Client: The target is the PI-PLC X-box domain of mouse inactive phospholipase C-like protein 2.

Target sequence: QDMKQPLSHYFINSSHNTYLIEDQFRGPSDITGYIRALKMGCRSVELDVWDGPDNEPVIYTGHTMTSQIVFRSVIDIINKYAFFASEYPLILCLENHCSIKQQKVMVQHMKKILGDKLYTTSPNMEESYLPSPDVLKGKILIKAK

Starting minibinder: GIDVWINFTADAVYATVKKGNKTFFFQVDEKARITLVYLRVGGKVTEIKFSEVPKDVQKAALEVIEKFRGLIILWNNP

Modelled complex:
Amino acid sequence: QDMKQPLSHYFINSSHNTYLIEDQFRGPSDITGYIRALKMGCRSVELDVWDGPDNEPVIYTGHTMTSQIVFRSVIDIINKYAFFASEYPLILCLENHCSIKQQKVMVQHMKKILGDKLYTTSPNMEESYLPSPDVLKGKILIKAK
Amino acid sequence: GIDVWINFTADAVYATVKKGNKTFFFQVDEKARITLVYLRVGGKVTEIKFSEVPKDVQKAALEVIEKFRGLIILWNNP
């Protein structure tokens, strides 16, 4: 299989799978939904991030007061399982509703926990092309909309 | 139409705007200012000046950068 197709091609497929998996997280706060999605090979996950208690951001999973998961715990799960079923890049789609104070905590957790898995950009090197998915194997891309 | 998003990477933050077969990457610094612009067409990436970007794409980039200004600044200054 030729894996040198543009990244946009793979994003379309991954976004569809992510939307389907996200719809399955309607129960109580439960981190196992993210584990299951990543183990099934999902290549995109959506994180709807809000201020939480004790200066720790939370993710809503069912839009109820009891359907909250600690943001750091989801990032830990992503770090552990992102490439369990697939080497292809994983996209984190952030929807940020946090205060500035807790946005700082989000940044600290993502950078510290994901570390080398975060995609590194090398513009202005010898090549003028953006990488294909093959070049991005084992990398996590963070996309905010 | 125009598709817009922010990419956060280990080394840089980019506002990305796709219009038709063209994708524009706007590298953004710790003060949320655009420092470099790249254009991708047909797999080929070239550096261009901001003034060479179509006006509607310029507007989209500036709007998304402003929308996520706090996160952009904090990413570059943790």

Consultant: Every structure and binding outcome here is a computed prediction, not a measurement.

Client: Up, down, or flat: binding after G43I+L71Q in the binder?

Consultant: Far down, by prediction. In the starting design, loop residue Gly43 grazes target Tyr129, while helix residue Leu71 rests against target Gln103 and hydrogen-bonds to it through the backbone. The mutant has no reliable docked structure, so I cannot say which substitution is responsible. The start remains the incumbent, our best design so far.

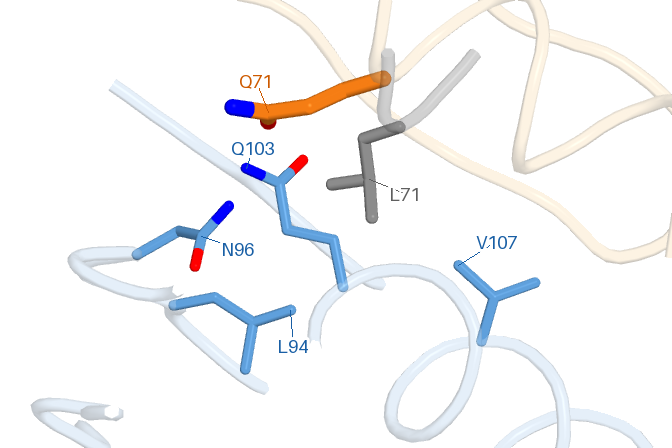
L71Q near target Asn96, Gln103 and Val107, with the old side chain gray, the new one orange and target residues blue. Each close-up shows one of several predicted models, with close polar atoms joined by dashes; the text follows the consensus of the predictions, so the two can differ.

Client: F8I+Y14M: good idea or bad idea for binding?

Consultant: Neither, really; predicted binding holds steady. In the binder's first strand, Ile8 keeps the backbone hydrogen bond and packing that Phe8 has with target Ile142, but loses target Ala144. On the second strand, position 14 trades target Thr121 for His9 as the binder shifts. Isoleucine suits strands and may be an adequate hydrophobic replacement. The incumbent stays.

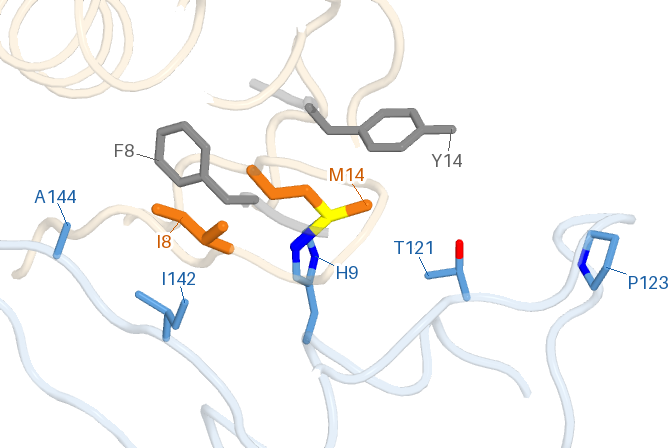
F8I+Y14M with target His9, Thr121, Ile142 and Ala144.

Client: Does Y14H+W75I strengthen or weaken the complex?

Consultant: It is predicted to weaken it greatly. Binder Tyr14 lies against target Thr121, and Trp75, on the binder's helix, nestles among target Val107, Met110, Lys111, Leu118 and Ile142. With both replaced, no convincing complex emerges. I suspect the tryptophan, though this pair cannot separate the effects.

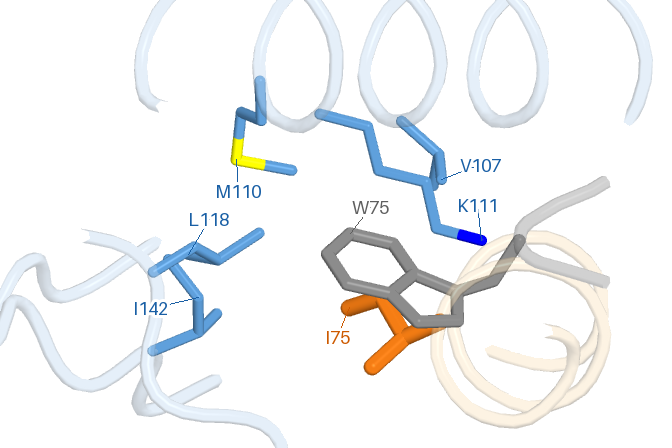
W75I among target Val107, Met110, Lys111, Leu118 and Ile142.

Client: Imagine a mutant differing from the incumbent only by W75I. How would its affinity compare?

Consultant: Much lower predicted affinity. This substitution alone is enough to leave the binder without a dependable placement. Isoleucine is hydrophobic, but probably too small to cover the largely nonpolar patch that the broad indole ring spans.

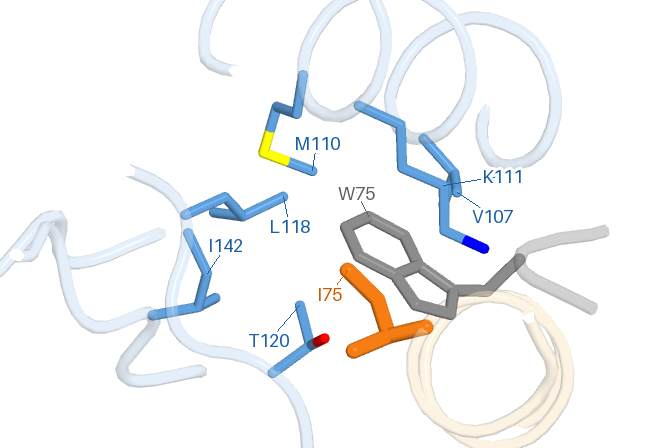
W75I with target Val107, Met110, Leu118, Thr120 and Ile142.

Client: Is I6W+Y14H+Q27I likely to harm binding?

Consultant: Yes, severe harm is expected. In the incumbent, Ile6 pairs its backbone with target Ala144, Tyr14 meets target Thr121, and Gln27, on the third strand, has no lasting contact. The mutant cannot be placed with confidence. A bulky tryptophan might disturb the strand pairing, but none of these substitutions is isolated.

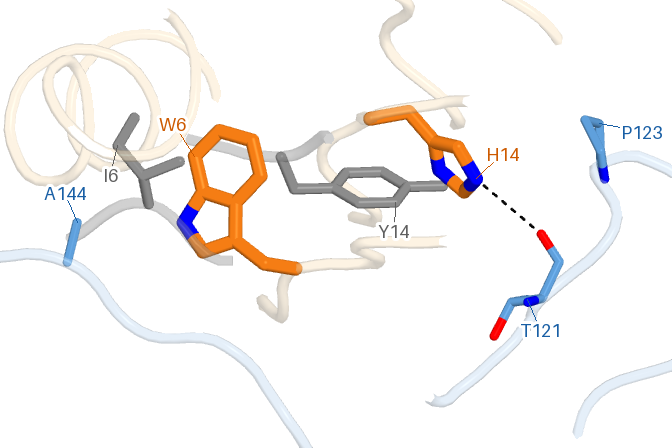
I6W+Y14H with target Thr121, Pro123 and Ala144.

Client: Binding after N7V+A10G+L74A: up, down, or flat?

Consultant: Flat, as modelled, so the incumbent stays. The binder shifts, and its position 7 goes from brushing target Ile142 and Lys143 to leaning on Phe11. In the binder's loop, Gly10 loses alanine's contact with target Leu118 but keeps the backbone bond to Tyr119. On the helix, Ala74 retains target Lys104 and swaps Gln103 for Val107. Gains and losses may cancel.

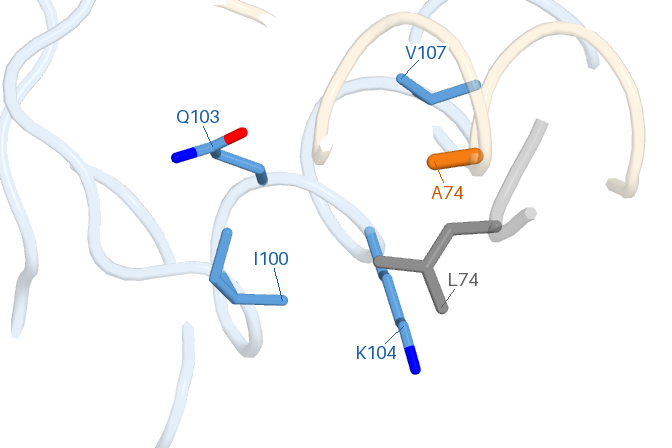
L74A beside target Ile100, Gln103, Lys104 and Val107.

Client: Is W5E+F25R+R40E a good idea or a bad one?

Consultant: A good one: predicted affinity rises sharply, making this the incumbent. Binder Trp5 lies against target Lys143 and Lys145; Glu5 keeps both contacts and adds a salt bridge to Lys143, a plausible benefit of putting an acid beside lysines. Binder position 25 still only skims the surface. On the fourth strand, Glu40 settles against target Leu130, which the arginine hardly reaches, and binder Gly43 gains a backbone bond to that leucine. The credit belongs to the set.

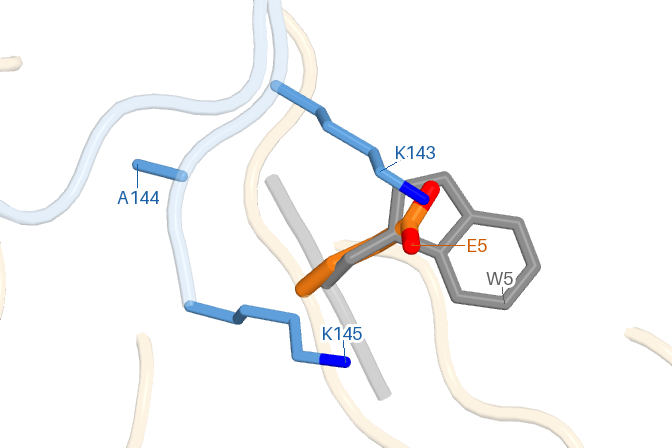
W5E beside target Lys143, Ala144 and Lys145.

Client: Does A10W strengthen or weaken the complex?

Consultant: Weakens it, the prediction says. Like the alanine, binder Trp10 touches target Leu118 and Thr120 and pairs with Tyr119, and it also reaches target Lys111. However, packing is lost between binder Glu5 and target Lys143, binder Thr9 and target Thr121, and binder Glu40 and target Leu130. Accommodating a large ring in this loop seems to cost fit elsewhere.

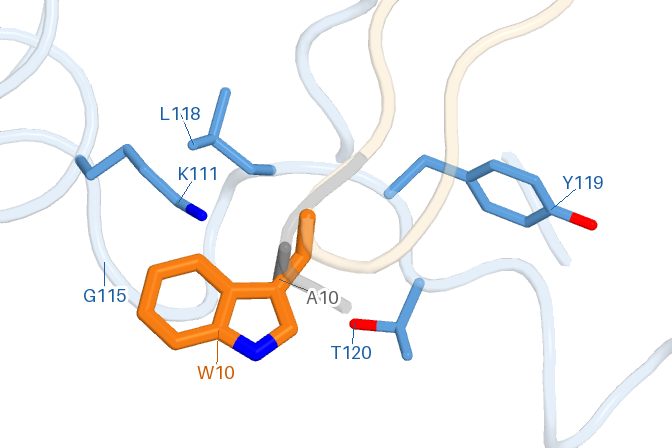
A10W with target Lys111, Leu118, Tyr119 and Thr120.

Client: Suppose only D11N+L74A separates a mutant from the incumbent. How does its affinity compare?

Consultant: Its computed affinity is higher, and it becomes the incumbent. Loop residue Asn11 keeps aspartate's contacts with target Thr120 and Thr121 and adds a hydrogen bond to the Thr121 side chain, perhaps because an amide can donate as well as accept. Binder Ala74 again exchanges target Gln103 for Val107. The gain comes despite lost hydrogen bonds from binder Thr9, Gly43 and Val45, and neither substitution can claim it alone.

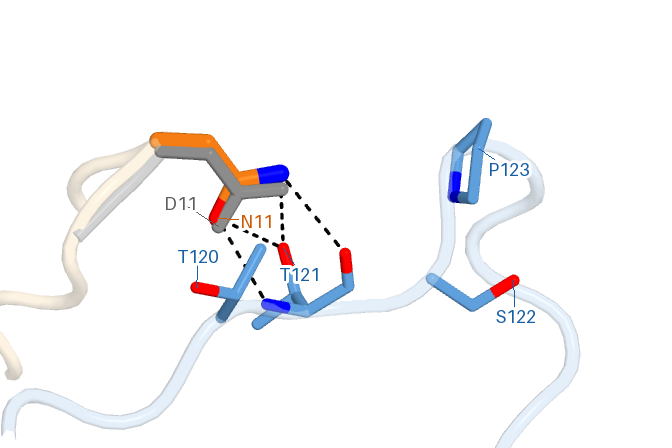
D11N beside target Thr120, Thr121, Ser122 and Pro123.

Client: Is N7I+A10L+Y14M likely to be harmful?

Consultant: Yes, very harmful to predicted binding. The binder shifts: its Ile7 gains packing with target Asn17 and Lys143, and its position 14 leaves target Thr121 and Met125 for Asn17. Binder Leu10 keeps alanine's partners. Meanwhile, binder Asn11 loses its bond to the target Thr121 side chain, and binder Leu71 loses target Asn96 and Met106. The new contacts apparently fail to repay those losses.

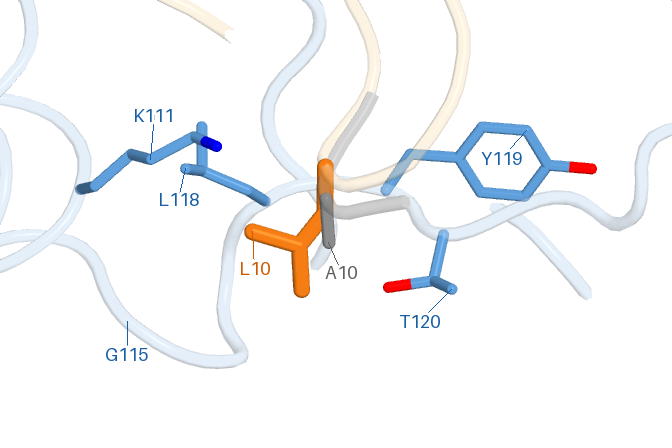
A10L with target Lys111, Leu118, Tyr119 and Thr120.

Client: Up, down, or flat after E5V+I6K+N7M?

Consultant: Modelled binding goes steeply down. In the binder's first strand, Val5 loses glutamate's salt bridge to target Lys143 and its contact with Lys145. Binder Lys6 keeps the backbone pairing and now presses on target Ala144 and Lys145, while binder Met7 reaches target Phe11, Leu141 and Lys143. Removing an acid and adding a base beside these lysines may outweigh the extra packing.

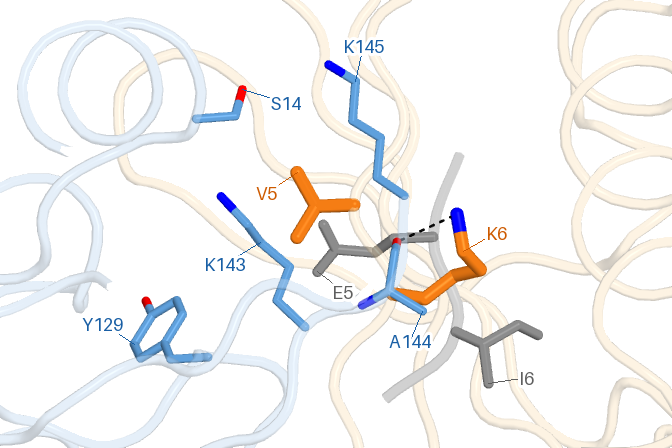
E5V+I6K with target Lys143, Ala144 and Lys145.

Client: E5S+A74L+P78N: good idea or bad?

Consultant: Neither; expected binding is about level, and the incumbent stays. Binder Ser5 still touches target Lys143 but gives up the salt bridge and target Lys145. Binder Leu74 returns from target Val107 to Gln103, and the terminal Asn78 makes a backbone hydrogen bond to target Lys111, which proline only grazes. Either the salt bridge is dispensable or other changes compensate.

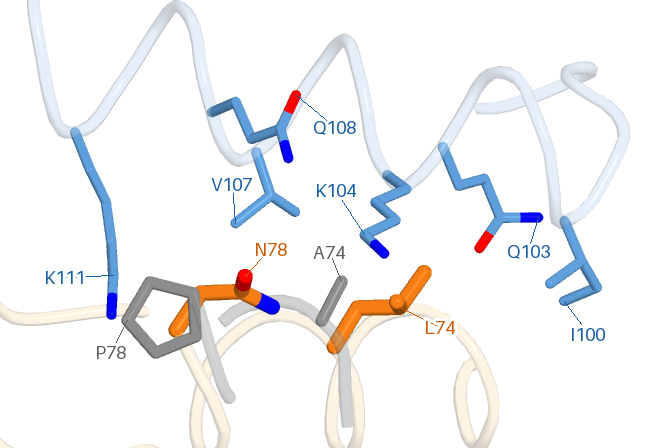
A74L+P78N with target Gln103, Lys104, Val107 and Lys111.

Client: Does W75F make the complex stronger or weaker?

Consultant: Weaker, by prediction. Binder Phe75 preserves tryptophan's contacts with target Val107, Met110, Lys111 and Ile142 but no longer reaches Leu118. Binder Asn11 and Tyr14 also lose their packing against target Thr121, although new polar contacts form elsewhere. Taken with W75I, this suggests that a smaller aromatic ring serves the patch only partly.

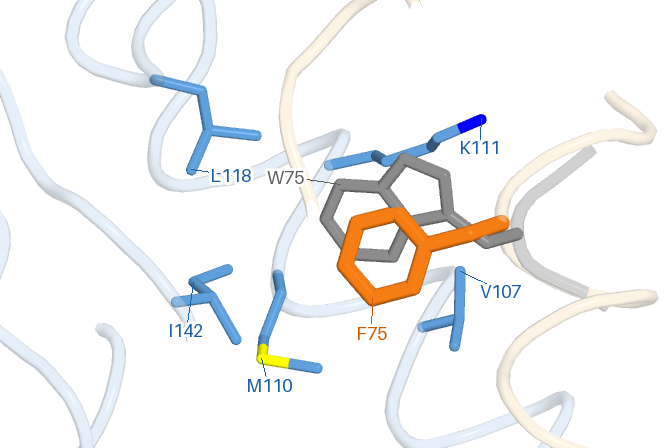
W75F among target Val107, Met110, Lys111, Leu118 and Ile142.

Client: Picture the incumbent with just Y38F+K55E. How would affinity compare?

Consultant: Comparable in the model, so neither substitution is kept. On the binder's fourth strand, Phe38 sits against target Met125 as tyrosine does, suggesting that the hydroxyl matters little. Helix position 55 has no persistent target contact with either charge.

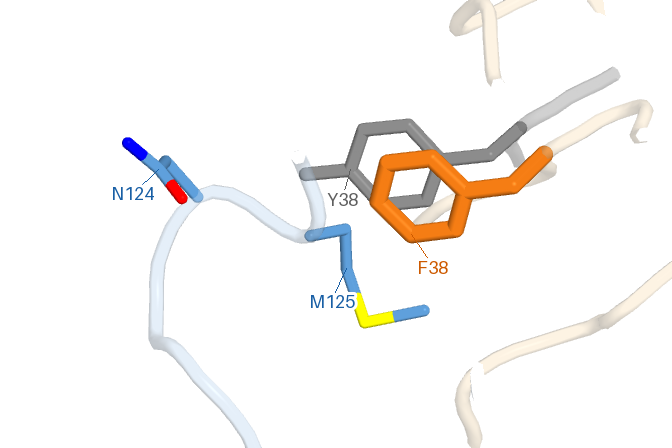
Y38F beside target Asn124 and Met125.

Client: Is F68Q likely to hurt binding?

Consultant: No, it is predicted to help, and this mutant becomes the incumbent. On the binder's helix, Phe68 lies against target Ala144 and Lys145. Gln68 still touches Ala144 and forms hydrogen bonds with target Asn96 and the backbone of Lys145, while binder Lys67 gains packing against that lysine. The amide probably satisfies polar groups that a phenyl ring can only cover.

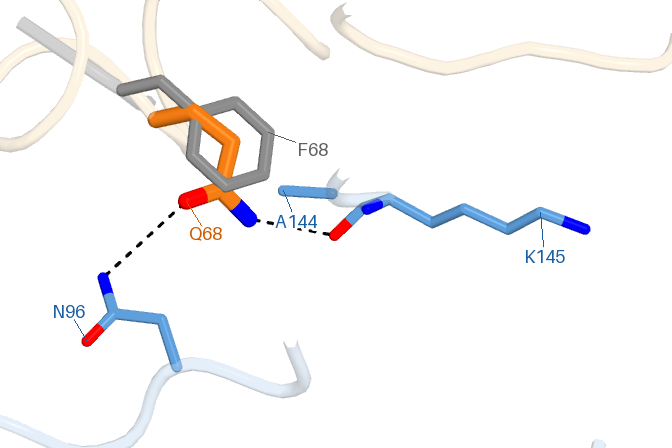
F68Q with target Asn96, Ala144 and Lys145.

Client: After N7V+K18T+P78N, is binding up, down, or flat?

Consultant: Flat, as computed, leaving the incumbent in place. Binder Val7 makes firmer contact with target Lys143, and binder Thr18 drops lysine's faint touch on target Ser14. Binder Asn78 goes beyond proline's light contact to engage target Val107, Gln108 and Lys111. But the binder shifts, parting its Tyr38 from target Met125 and breaking its Gln68 bond to target Asn96, which may offset the gains.

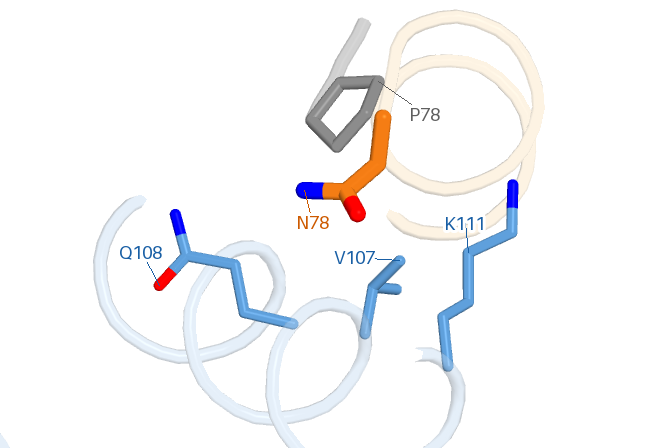
P78N beside target Val107, Gln108 and Lys111.

Client: And I6Q, good idea or bad idea for binding?

Consultant: Mildly bad; predicted binding slips slightly. Binder Gln6 keeps isoleucine's backbone bond to target Ala144 and adds packing there. The binder shifts, however, and loses both the Tyr14 contact with target Thr121 and the Gln68 bond to target Asn96. The small cost may come from that repositioning.

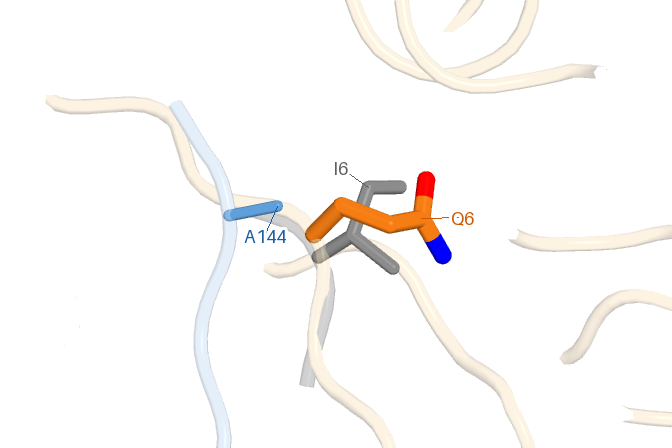
I6Q beside target Ala144.

Client: Which design ranks best overall?

Consultant: The one carrying W5E+D11N+F25R+R40E+F68Q+L74A. It has a confidently modelled interface and is predicted to bind far better than the start.

Its sequence: GIDVEINFTANAVYATVKKGNKTFRFQVDEKARITLVYLEVGGKVTEIKFSEVPKDVQKAALEVIEKQRGLIIAWNNP

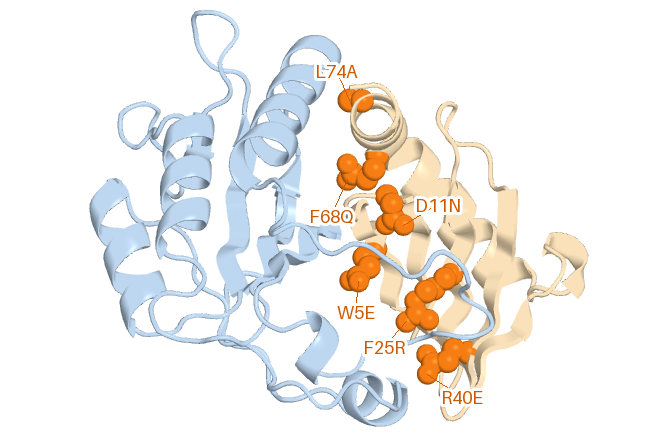
The whole final complex, with the target pale blue, the binder pale orange and side chains that differ from the start as orange spheres.

Client: What does this target want from a binder?

Consultant: The predictions favor a strand and loop whose backbone pairs with target Ala144, Ile142 and Tyr119 through binder positions 6, 8 and 10, plus a helix that sets Trp75 against target Val107, Met110, Leu118 and Ile142. That tryptophan is the clearest side-chain preference. On the binder, isoleucine suits position 6, phenylalanine or apparently isoleucine position 8, and a small residue position 10, while Leu71 and Ala74 lie along the target helix.

Around this core, the predictions favor matched polar groups: binder Gln68 by target Asn96 and, with less direct evidence, binder Asn11 by target Thr121 and acids at binder positions 3 and 5 facing target Lys145 and Lys143.

They argue against shrinking binder Trp75 or putting bulk at position 10. Tryptophan or lysine at position 6 and glutamine at 71 also look risky, though each appears only alongside other substitutions. Avoid gaining local contacts at the expense of the fit across the strand, loop and helix.